# Substitutions in a minibinder against a Klebsiella chemotaxis protein

The target was a methyl-accepting chemotaxis protein from Klebsiella pneumoniae, possibly just one domain of it. Its site was a largely helical surface mixing hydrophobic patches with arginines.

Target sequence: AQQSLDSFARLEELMDASLAQQAGDPQALQRSRAVADLHQQLLMVRYQVRGYVFERSDKAEQAAFAAFDALRQAATALRGQLPGEADAALEQAMGSLQGYRGGIEQFRAGVIRTRQAQQAMQSSTQD

Starting binder sequence: KKIEKLEELFKIALEQYKENRKALVEIFKMDGEENKKELVEEIMKIIYKEIEETYEKYKKKVEEE

Predicted starting complex, target first:
């Protein structure tokens, strides 16, 4: 299987090739731009997730999940609208995205539990 | 007594630390990063330091009683 989030770059390559075959078609251009926008959104998600894992703040958390949800919504809206192999590639990319979210959610759960343990240390000293 | 309770809570916090490491490994595996080991360790050092500082802070308060 293709490694993880690199599948979005594959999707973009397929759409660029399709556009070259249909030069001048406004719908082909529009679809190619939509795919490029997904890839750009993925880069933003990766950036925000990096910020979150370092900062572990509520603000960074909200930014990372908001970026992820926006990407997921845009990808979902595009399903069924791409020619041939591109829709299958989008399906694969969305599956990889879901795995990525699972890791982020697991990290968040750990952040929450760590905070709870630290709070318990504080509480234990205040009798 | 209170020190023993703090040590128990420190151990509990370190269990969550292990889960944080697992999650980071999974995140970076999905991200395709070649140098993910170094990045994971850097983040884990930060998290561990925060847990340790909390423990030491409250240990000091108990010892000052």
């Amino acid at each position: 299987a293709q490694q993880s989030l690199d599948s979005f770059a594959r999707l973009e390559e397929l759409m660029d090739a399709s556009l070259a075959q249909q030069a001048g078609d406004p719908q082909a251009l529009q679809r190619s731009r939509a795919v490029a926008d997904l890839h750009q959104q993925l880069l933003m998600v990766r950036y925000q997730v990096r910020g979150y894992v370092f900062e572990r703040s509520d603000k960074a958390e909200q930014a990372a999940f908001a970026a992820f949800d926006a990407l997921r919504q845009a990808a979902t809206a595009l399903r069924g609208q791409l020619p041939g192999e591109a829709d299958a590639a989008l399906e694969q990319a969305m599956g990889s995205l879901q795995g990525y979210r699972g890791g982020i959610e697991q990290f968040r759960a750990g952040v929450i539990r760590t905070r709870q343990a630290q709070q318990a240390m504080q509480s234990s000293t205040q009798d | 007594k209170k020190i023993e309770k703090l040590e128990e809570l420190f151990k509990i916090a370190l269990e969550q630390y292990k889960e944080n490491r697992k999650a980071l490994v999974e995140i970076f595996k999905m991200d395709g990063e070649e140098n993910k080991k170094e990045l994971v360790e850097e983040i884990m050092k930060i998290i561990y330091k925060e847990i340790e500082e909390t423990y030491e802070k409250y240990k000091k308060k108990v010892e000052e009683e």

The 65-residue binder laid two helices across a site running from target Arg46 and Tyr100, past Val53 and Phe107, to Met121 and Thr125. All structures and shifts in binding came from computation, not experiment. Each step altered the working design, the best binder so far. Substituted residues are always the binder's, and the residues they touch are the target's.

## Step 1: leucine 6 to phenylalanine, leucine 24 to threonine, isoleucine 43 to leucine

On helix 1, Leu6 touched target Met121 and Thr125, and Leu24 touched Val53 and Phe107. On helix 2, Ile43 met Val53 and Phe54. The substitutions were predicted to weaken binding greatly. Leu43 added Phe107, but Phe6 lost Thr125 and Thr24 only grazed Phe107. Small, polar threonine may have left that hydrophobic patch poorly covered.

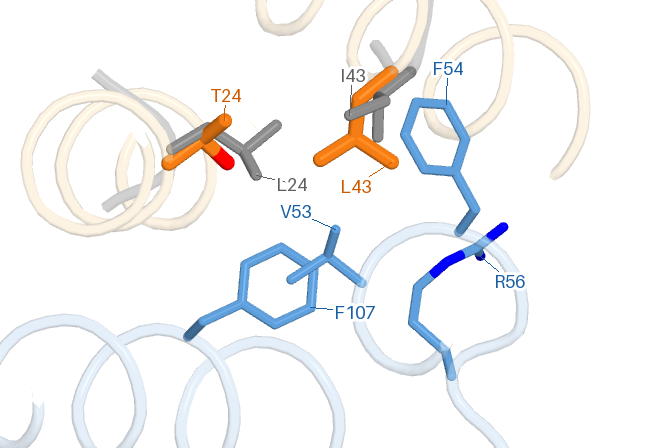
Isoleucine 43 to leucine and leucine 24 to threonine near target Val53 and Phe107, with old side chains gray, new ones orange and target residues blue. In every panel, a dashed line is a polar contact in that particular model; the description keeps to bonds found in a majority of the models.

## Step 2: asparagine 20 to leucine, isoleucine 27 to tyrosine, phenylalanine 28 to aspartate

Along helix 1, Asn20 met target Phe107 and Gly110, Ile27 met Tyr100, Gly103 and Ile104, and Phe28 brushed Arg50 and Val53. This set was predicted to diminish binding. Leu20 added Val111, Asp28 made no lasting contact, and Tyr27 traded Gly103 for Val49 and Val53, perhaps being too bulky for isoleucine's place.

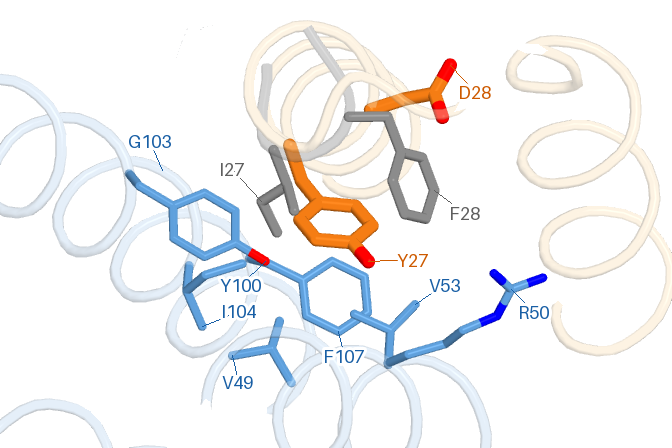
Isoleucine 27 to tyrosine and phenylalanine 28 to aspartate near target Val53 and Tyr100.

## Step 3: leucine 9 to valine, isoleucine 47 to glutamate, tyrosine 58 to phenylalanine

Leu9 on helix 1 touched target Ala120 and Met121. On helix 2, Ile47 met Arg56 and Phe107, and Tyr58 met Met121, Gln122 and Thr125. Predicted binding hardly moved. Glu47 made only glancing contacts, while Val9 and Phe58 kept the same partners, suggesting that the tyrosine hydroxyl was dispensable.

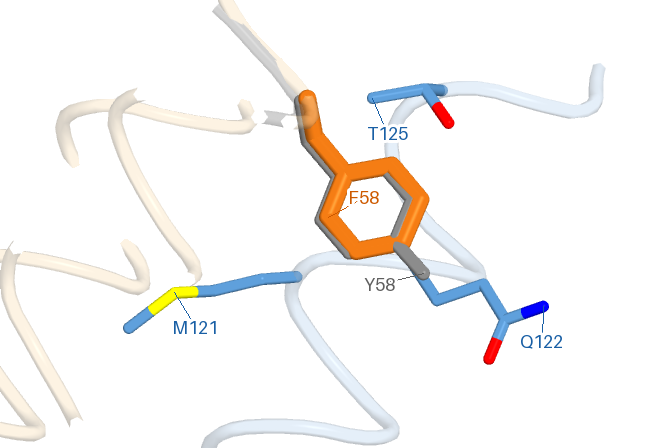
Tyrosine 58 to phenylalanine beside target Met121, Gln122 and Thr125.

## Step 4: methionine 30 to arginine, aspartate 31 to glutamine, isoleucine 51 to tyrosine

At helix 1's end, Met30 touched target Ser4, Ser96, Gly99 and Tyr100, and Asp31 formed a salt bridge with Arg46. Ile51 on helix 2 met Thr114. Binding was predicted to weaken sharply. Arg30 kept only Gly99 and Tyr100, and the salt bridge disappeared. Those losses probably outweighed new hydrogen bonds from Gln31 to Tyr100 and Tyr51 to Thr114.

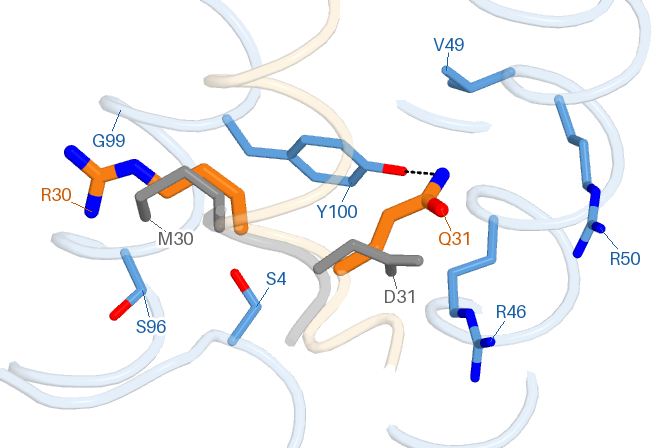
Methionine 30 to arginine and aspartate 31 to glutamine near target Arg46 and Tyr100.

## Step 5: phenylalanine 10 to tyrosine, isoleucine 27 to tyrosine

Phe10 on helix 1 rested against target Met121, and Ile27 against Tyr100, Gly103 and Ile104. The pair was predicted to diminish binding. Tyr10 kept Met121, while Tyr27 hydrogen-bonded to Tyr100 but again lost Gly103. The surface over that glycine may have suited a compact side chain.

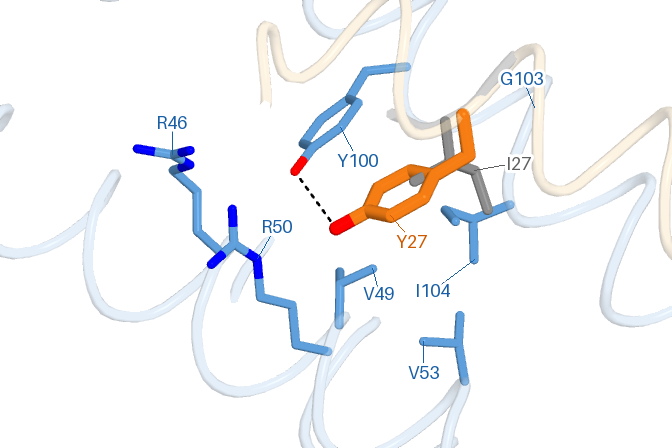
Isoleucine 27 to tyrosine among target Tyr100, Gly103 and Ile104.

## Step 6: leucine 6 to isoleucine, phenylalanine 10 to isoleucine

Both original residues touched target Met121, and Leu6 also reached Thr125. Predicted binding stayed about level. Ile6 lost Thr125, but both isoleucines met Met121, which apparently accepted different hydrophobic shapes.

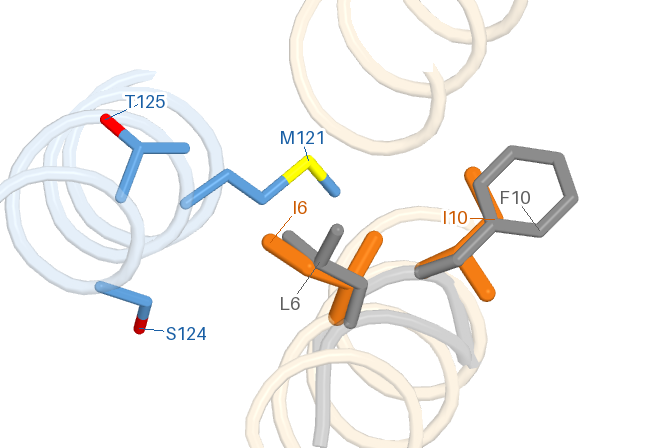
Leucine 6 and phenylalanine 10 to isoleucine beside target Met121 and Thr125.

## Step 7: leucine 24 to phenylalanine, glutamate 50 to leucine

Leu24 sat against target Val53 and Phe107, while Glu50 on helix 2 formed a salt bridge with Arg56. These substitutions were predicted to weaken binding severely. The binder could not be placed reliably, so crowding at position 24 and loss of the charge pair remained conjectures.

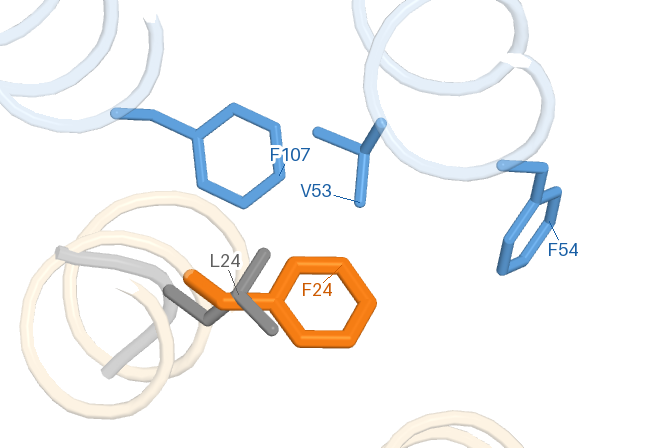
Leucine 24 to phenylalanine with target Val53, Phe54 and Phe107.

## Step 8: phenylalanine 28 to arginine, glutamate 50 to alanine, tyrosine 58 to methionine

Phe28 grazed target Arg50 and Val53, Glu50 paired with Arg56, and Tyr58 covered Met121, Gln122 and Thr125. Binding was predicted to diminish greatly, and the modelled arrangement was too uncertain to give contacts. Losing binder Glu50, as in step 7, was a plausible but unisolated cause.

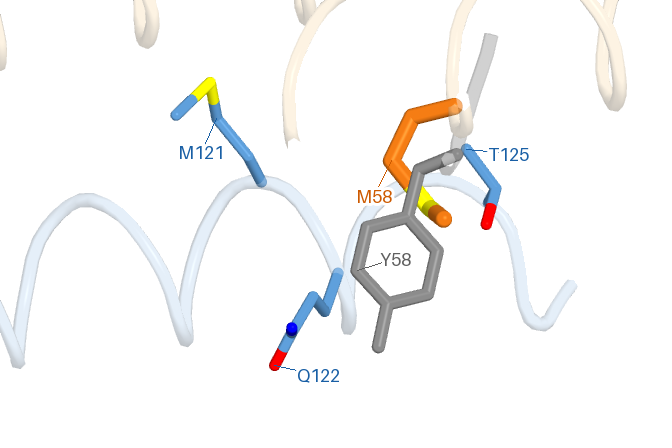
Tyrosine 58 to methionine with target Met121, Gln122 and Thr125.

## Step 9: glutamate 19 to glycine, methionine 30 to arginine

Glu19 on helix 1 skimmed target Gln106, and Met30 lay among Ser4, Ser96, Gly99 and Tyr100. Predicted binding was essentially unchanged. Gly19 had no stable partner, and Arg30 touched Leu5. This tolerance hinted that step 4's other substitutions drove its decline.

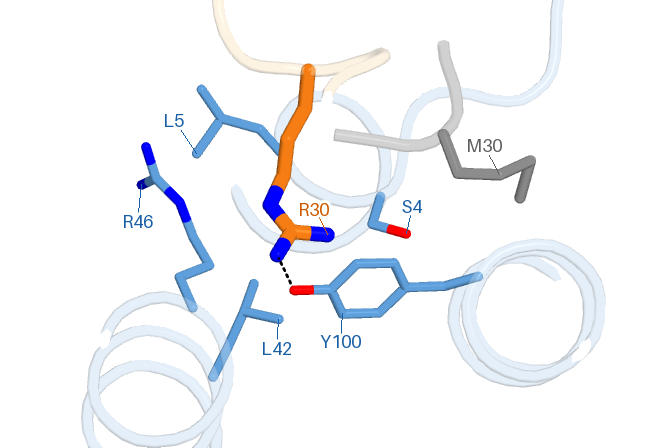
Methionine 30 to arginine near target Leu5 and Tyr100, with the old binder overlaid on the new pose.

## Step 10: phenylalanine 28 to threonine, aspartate 31 to lysine

Phe28 lightly touched target Arg50 and Val53, and Asp31 paired with Arg46. The change was predicted to weaken binding markedly. Neither new residue held a contact. Lysine removed the salt bridge and was probably repelled by the target's arginines.

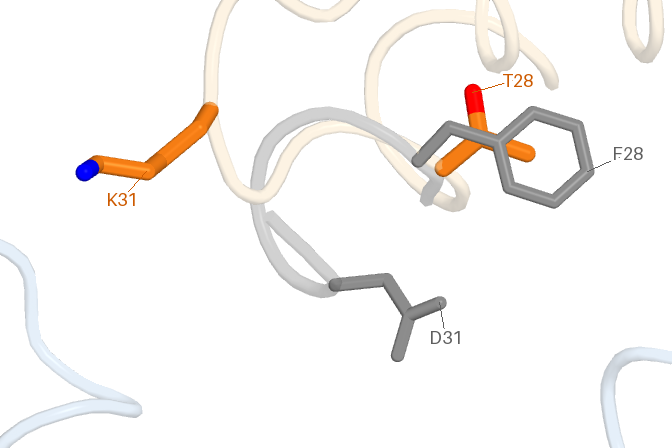
Aspartate 31 to lysine and phenylalanine 28 to threonine, with the old binder overlaid on the new pose.

## Step 11: alanine 13 to glycine, isoleucine 43 to tryptophan, threonine 54 to histidine

Ala13 on helix 1 brushed target Ala117 and Met121. On helix 2, Ile43 met Val53 and Phe54, and Thr54 hydrogen-bonded to Gln118. The trio was predicted to diminish binding steeply. Trp43 hydrogen-bonded to Val53's backbone and reached Phe107, but His54 lost the Gln118 bond. Gly13 lost contact and may have loosened its helix.

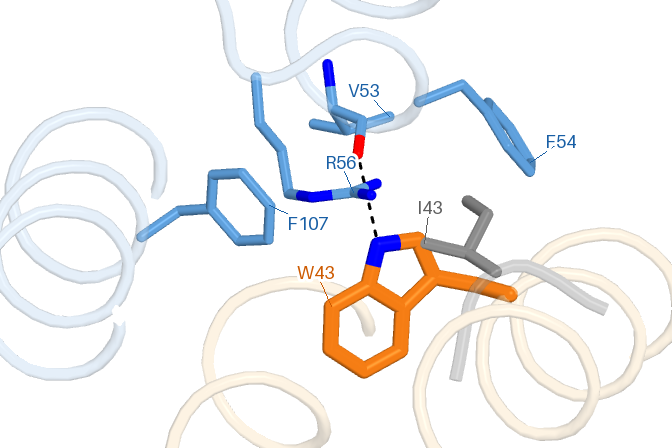
Isoleucine 43 to tryptophan near target Val53, Phe54 and Phe107.

## Step 12: glutamate 19 to valine, glutamate 26 to isoleucine, methionine 30 to phenylalanine

On helix 1, Glu19 grazed target Gln106, Glu26 had no consistent partner, and Met30 touched Ser4, Ser96, Gly99 and Tyr100. The substitutions were predicted to boost binding, and all three entered the working design, until then unchanged. Val19 still grazed Gln106, Ile26 reached Gly103, and Phe30 covered Ser96, Gly99 and Tyr100. Glycines leave a helix's backbone accessible, so hydrophobic cover there plausibly helped.

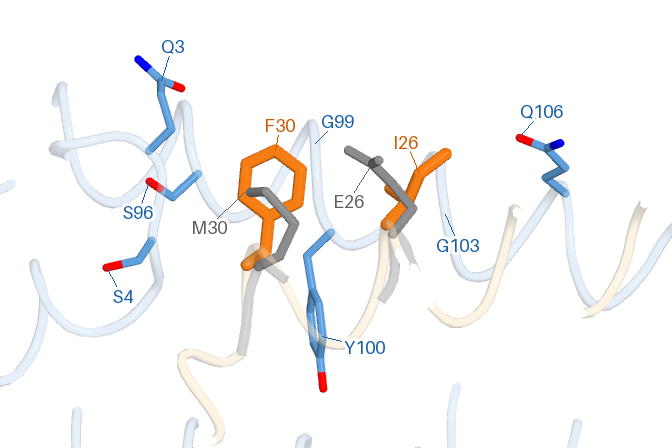
Methionine 30 to phenylalanine and glutamate 26 to isoleucine near target Gly99, Tyr100 and Gly103.

## Step 13: leucine 24 to methionine, phenylalanine 30 to asparagine, isoleucine 43 to glutamine

Leu24 met target Val53 and Phe107, Phe30 met Ser96, Gly99 and Tyr100, and Ile43 met Val53 and Phe54. Little change in binding was predicted. Met24 kept both partners and Gln43 only Phe54. Asn30's hydrogen bonds to Ser4 and the Leu5 backbone may have offset lost packing.

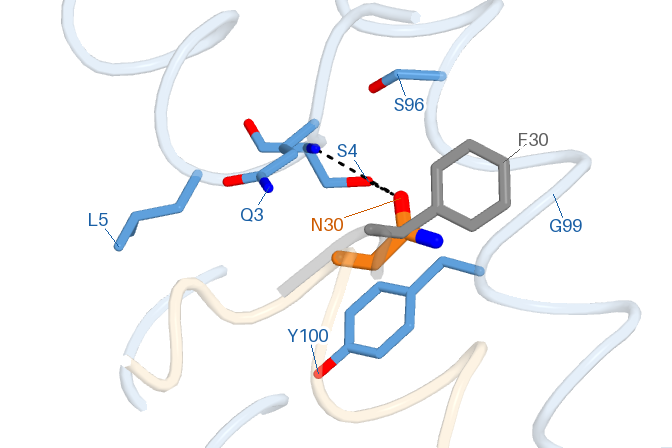
Phenylalanine 30 to asparagine beside target Ser4, Leu5 and Tyr100.

## Step 14: asparagine 20 to isoleucine, isoleucine 47 to tryptophan

Asn20 lay against target Phe107 and Gly110, and Ile47 against Arg56 and Phe107. Binding was predicted to strengthen, and both substitutions joined the working design. Ile20 kept the same partners, probably matching their nonpolar surface better, while Trp47 touched and hydrogen-bonded to Thr114. Either or both could explain the gain.

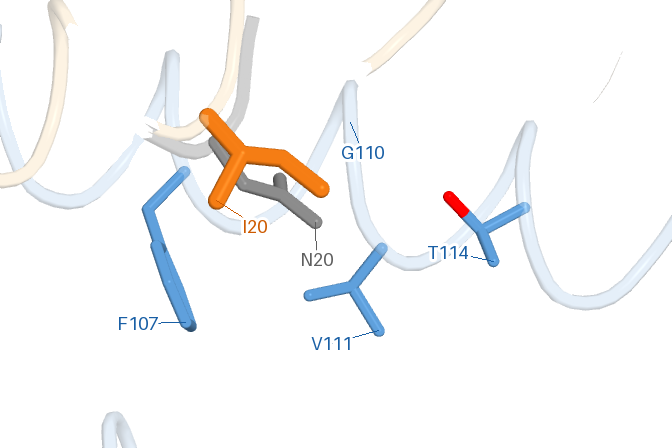
Asparagine 20 to isoleucine beside target Phe107 and Gly110.

## Step 15: lysine 5 to serine, glutamine 16 to tryptophan, isoleucine 43 to glutamate

On helix 1, Lys5 skimmed target Ser124 and Gln16 touched Arg113, while Ile43 on helix 2 covered Val53 and Phe54. This set was predicted to weaken binding greatly. No dependable placement emerged to explain why, though burying glutamate against a hydrophobic patch would probably be costly.

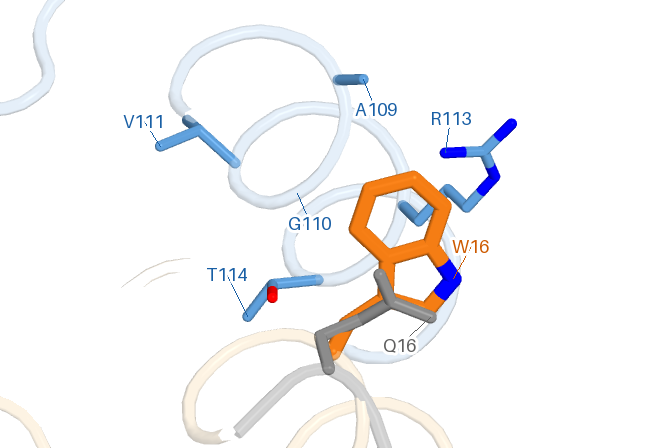
Glutamine 16 to tryptophan near target Arg113, with the variant overlaid on the earlier pose.

## Step 16: leucine 9 to tryptophan, alanine 13 to valine, alanine 23 to glutamine

Along helix 1, Leu9 met target Ala120 and Met121, Ala13 brushed Thr114, Ala117 and Met121, and Ala23 met Gln106 and Phe107. Binding was predicted to diminish sharply. Trp9 and Val13 pressed against Ala117, and Gln23 hydrogen-bonded to Gln106, but binder Leu6, Val19 and Ile26 each lost an interaction. The added bulk may have displaced the helix.

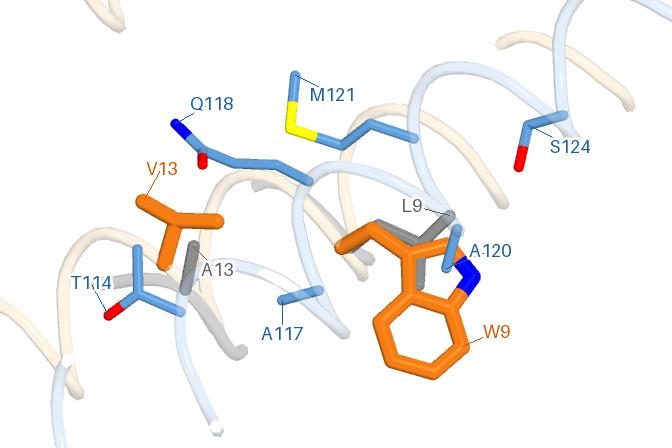
Leucine 9 to tryptophan and alanine 13 to valine near target Ala117 and Met121.

## Step 17: valine 19 to methionine, lysine 29 to asparagine

Val19 touched target Gln106, with a backbone hydrogen bond, and Lys29, late in helix 1, grazed Gln3 and Ser4. Predicted binding held roughly steady. Asn29 brushed Gln2, and Met19 added Ala109 and Arg113, contacts perhaps too peripheral to matter.

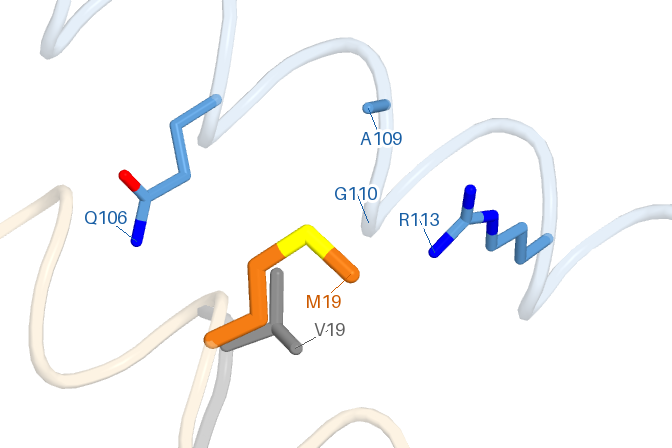
Valine 19 to methionine near target Gln106, Ala109 and Arg113.

## Step 18: lysine 22 to isoleucine, isoleucine 43 to tryptophan, isoleucine 51 to methionine

Lys22 on helix 1 skimmed target Gln106, Ile43 met Val53 and Phe54, and Ile51 met Thr114. The combination was predicted to weaken binding. Ile22 still skimmed Gln106, Trp43 lost Phe54, and Met51 moved to Gln118. Binder Lys36 also approached the like-charged target Arg50, possibly because tryptophan shifted helix 2.

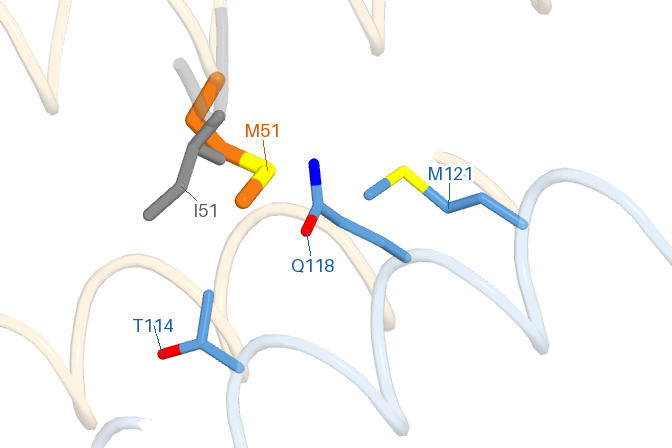
Isoleucine 51 to methionine near target Thr114 and Gln118.

## Step 19: glutamine 16 to tyrosine, aspartate 31 to asparagine, threonine 54 to valine

Gln16 touched target Arg113, Asp31 now paired with both Arg46 and Arg50, and Thr54 hydrogen-bonded to Gln118. These substitutions were predicted to diminish binding. Tyr16 kept Arg113, Asn31 exchanged the salt bridges for a hydrogen bond to Tyr100, and Val54 only grazed Gln118 and Met121. The latter two preserved size, so lost polar interactions were a likely cause.

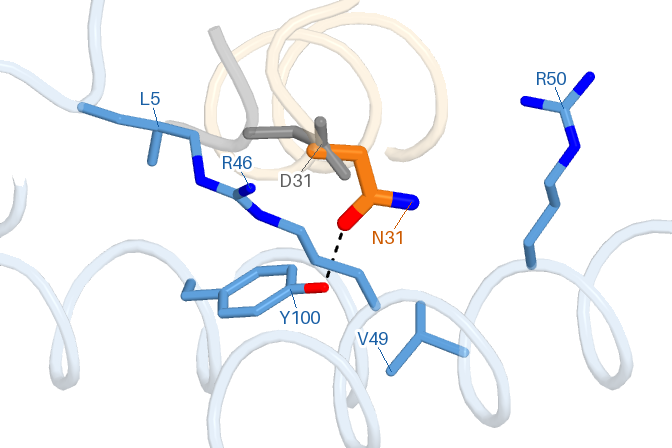
Aspartate 31 to asparagine among target Arg46, Arg50 and Tyr100.

## The final design

The best design came from step 14. It carried glutamate 19 to valine, asparagine 20 to isoleucine, glutamate 26 to isoleucine, methionine 30 to phenylalanine and isoleucine 47 to tryptophan. Together these were predicted to strengthen binding greatly over the start, with a confidently modelled interface.

Final binder sequence: KKIEKLEELFKIALEQYKVIRKALVIIFKFDGEENKKELVEEIMKIWYKEIEETYEKYKKKVEEE

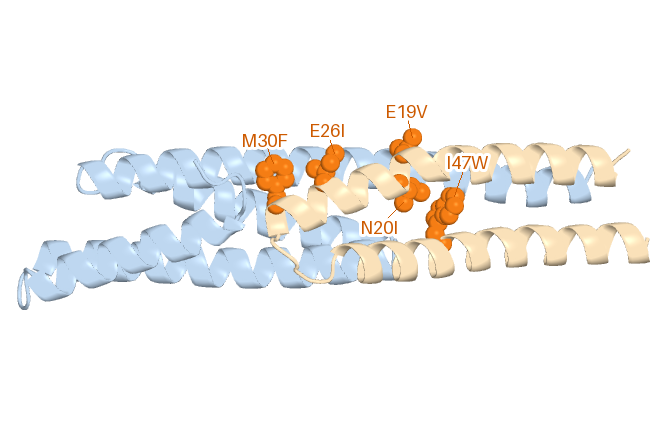
The final complex, with the target pale blue, the binder pale orange and the substituted side chains as orange spheres.

## What the predictions favored

Because substitutions came in groups, preferences at single positions remained inferences. The predictions favored a hydrophobic face along target Gly99 to Gly110, supplied by binder Ile20, Ala23, Leu24, Ile26, Ile27 and Phe30, although position 30 also tolerated polar residues. Binder Ile43 suited target Val53 and Phe54, while binder positions 6, 9, 10 and 58 accepted several hydrophobic shapes around target Met121.

They also favored specific polar partners: binder Asp31 for target Arg46 and Arg50, Glu50 for Arg56, Thr54 for Gln118, and possibly Trp47 for Thr114. Every variant replacing Asp31, Glu50 or Thr54 was predicted to weaken binding.

Beyond keeping those residues, the predictions favored avoiding tyrosine at binder position 27, tryptophan or glutamate at 43, threonine or phenylalanine at 24, and combined bulk at 9, 13 and 23. New contacts often failed to compensate for disturbing close packing or charge pairs.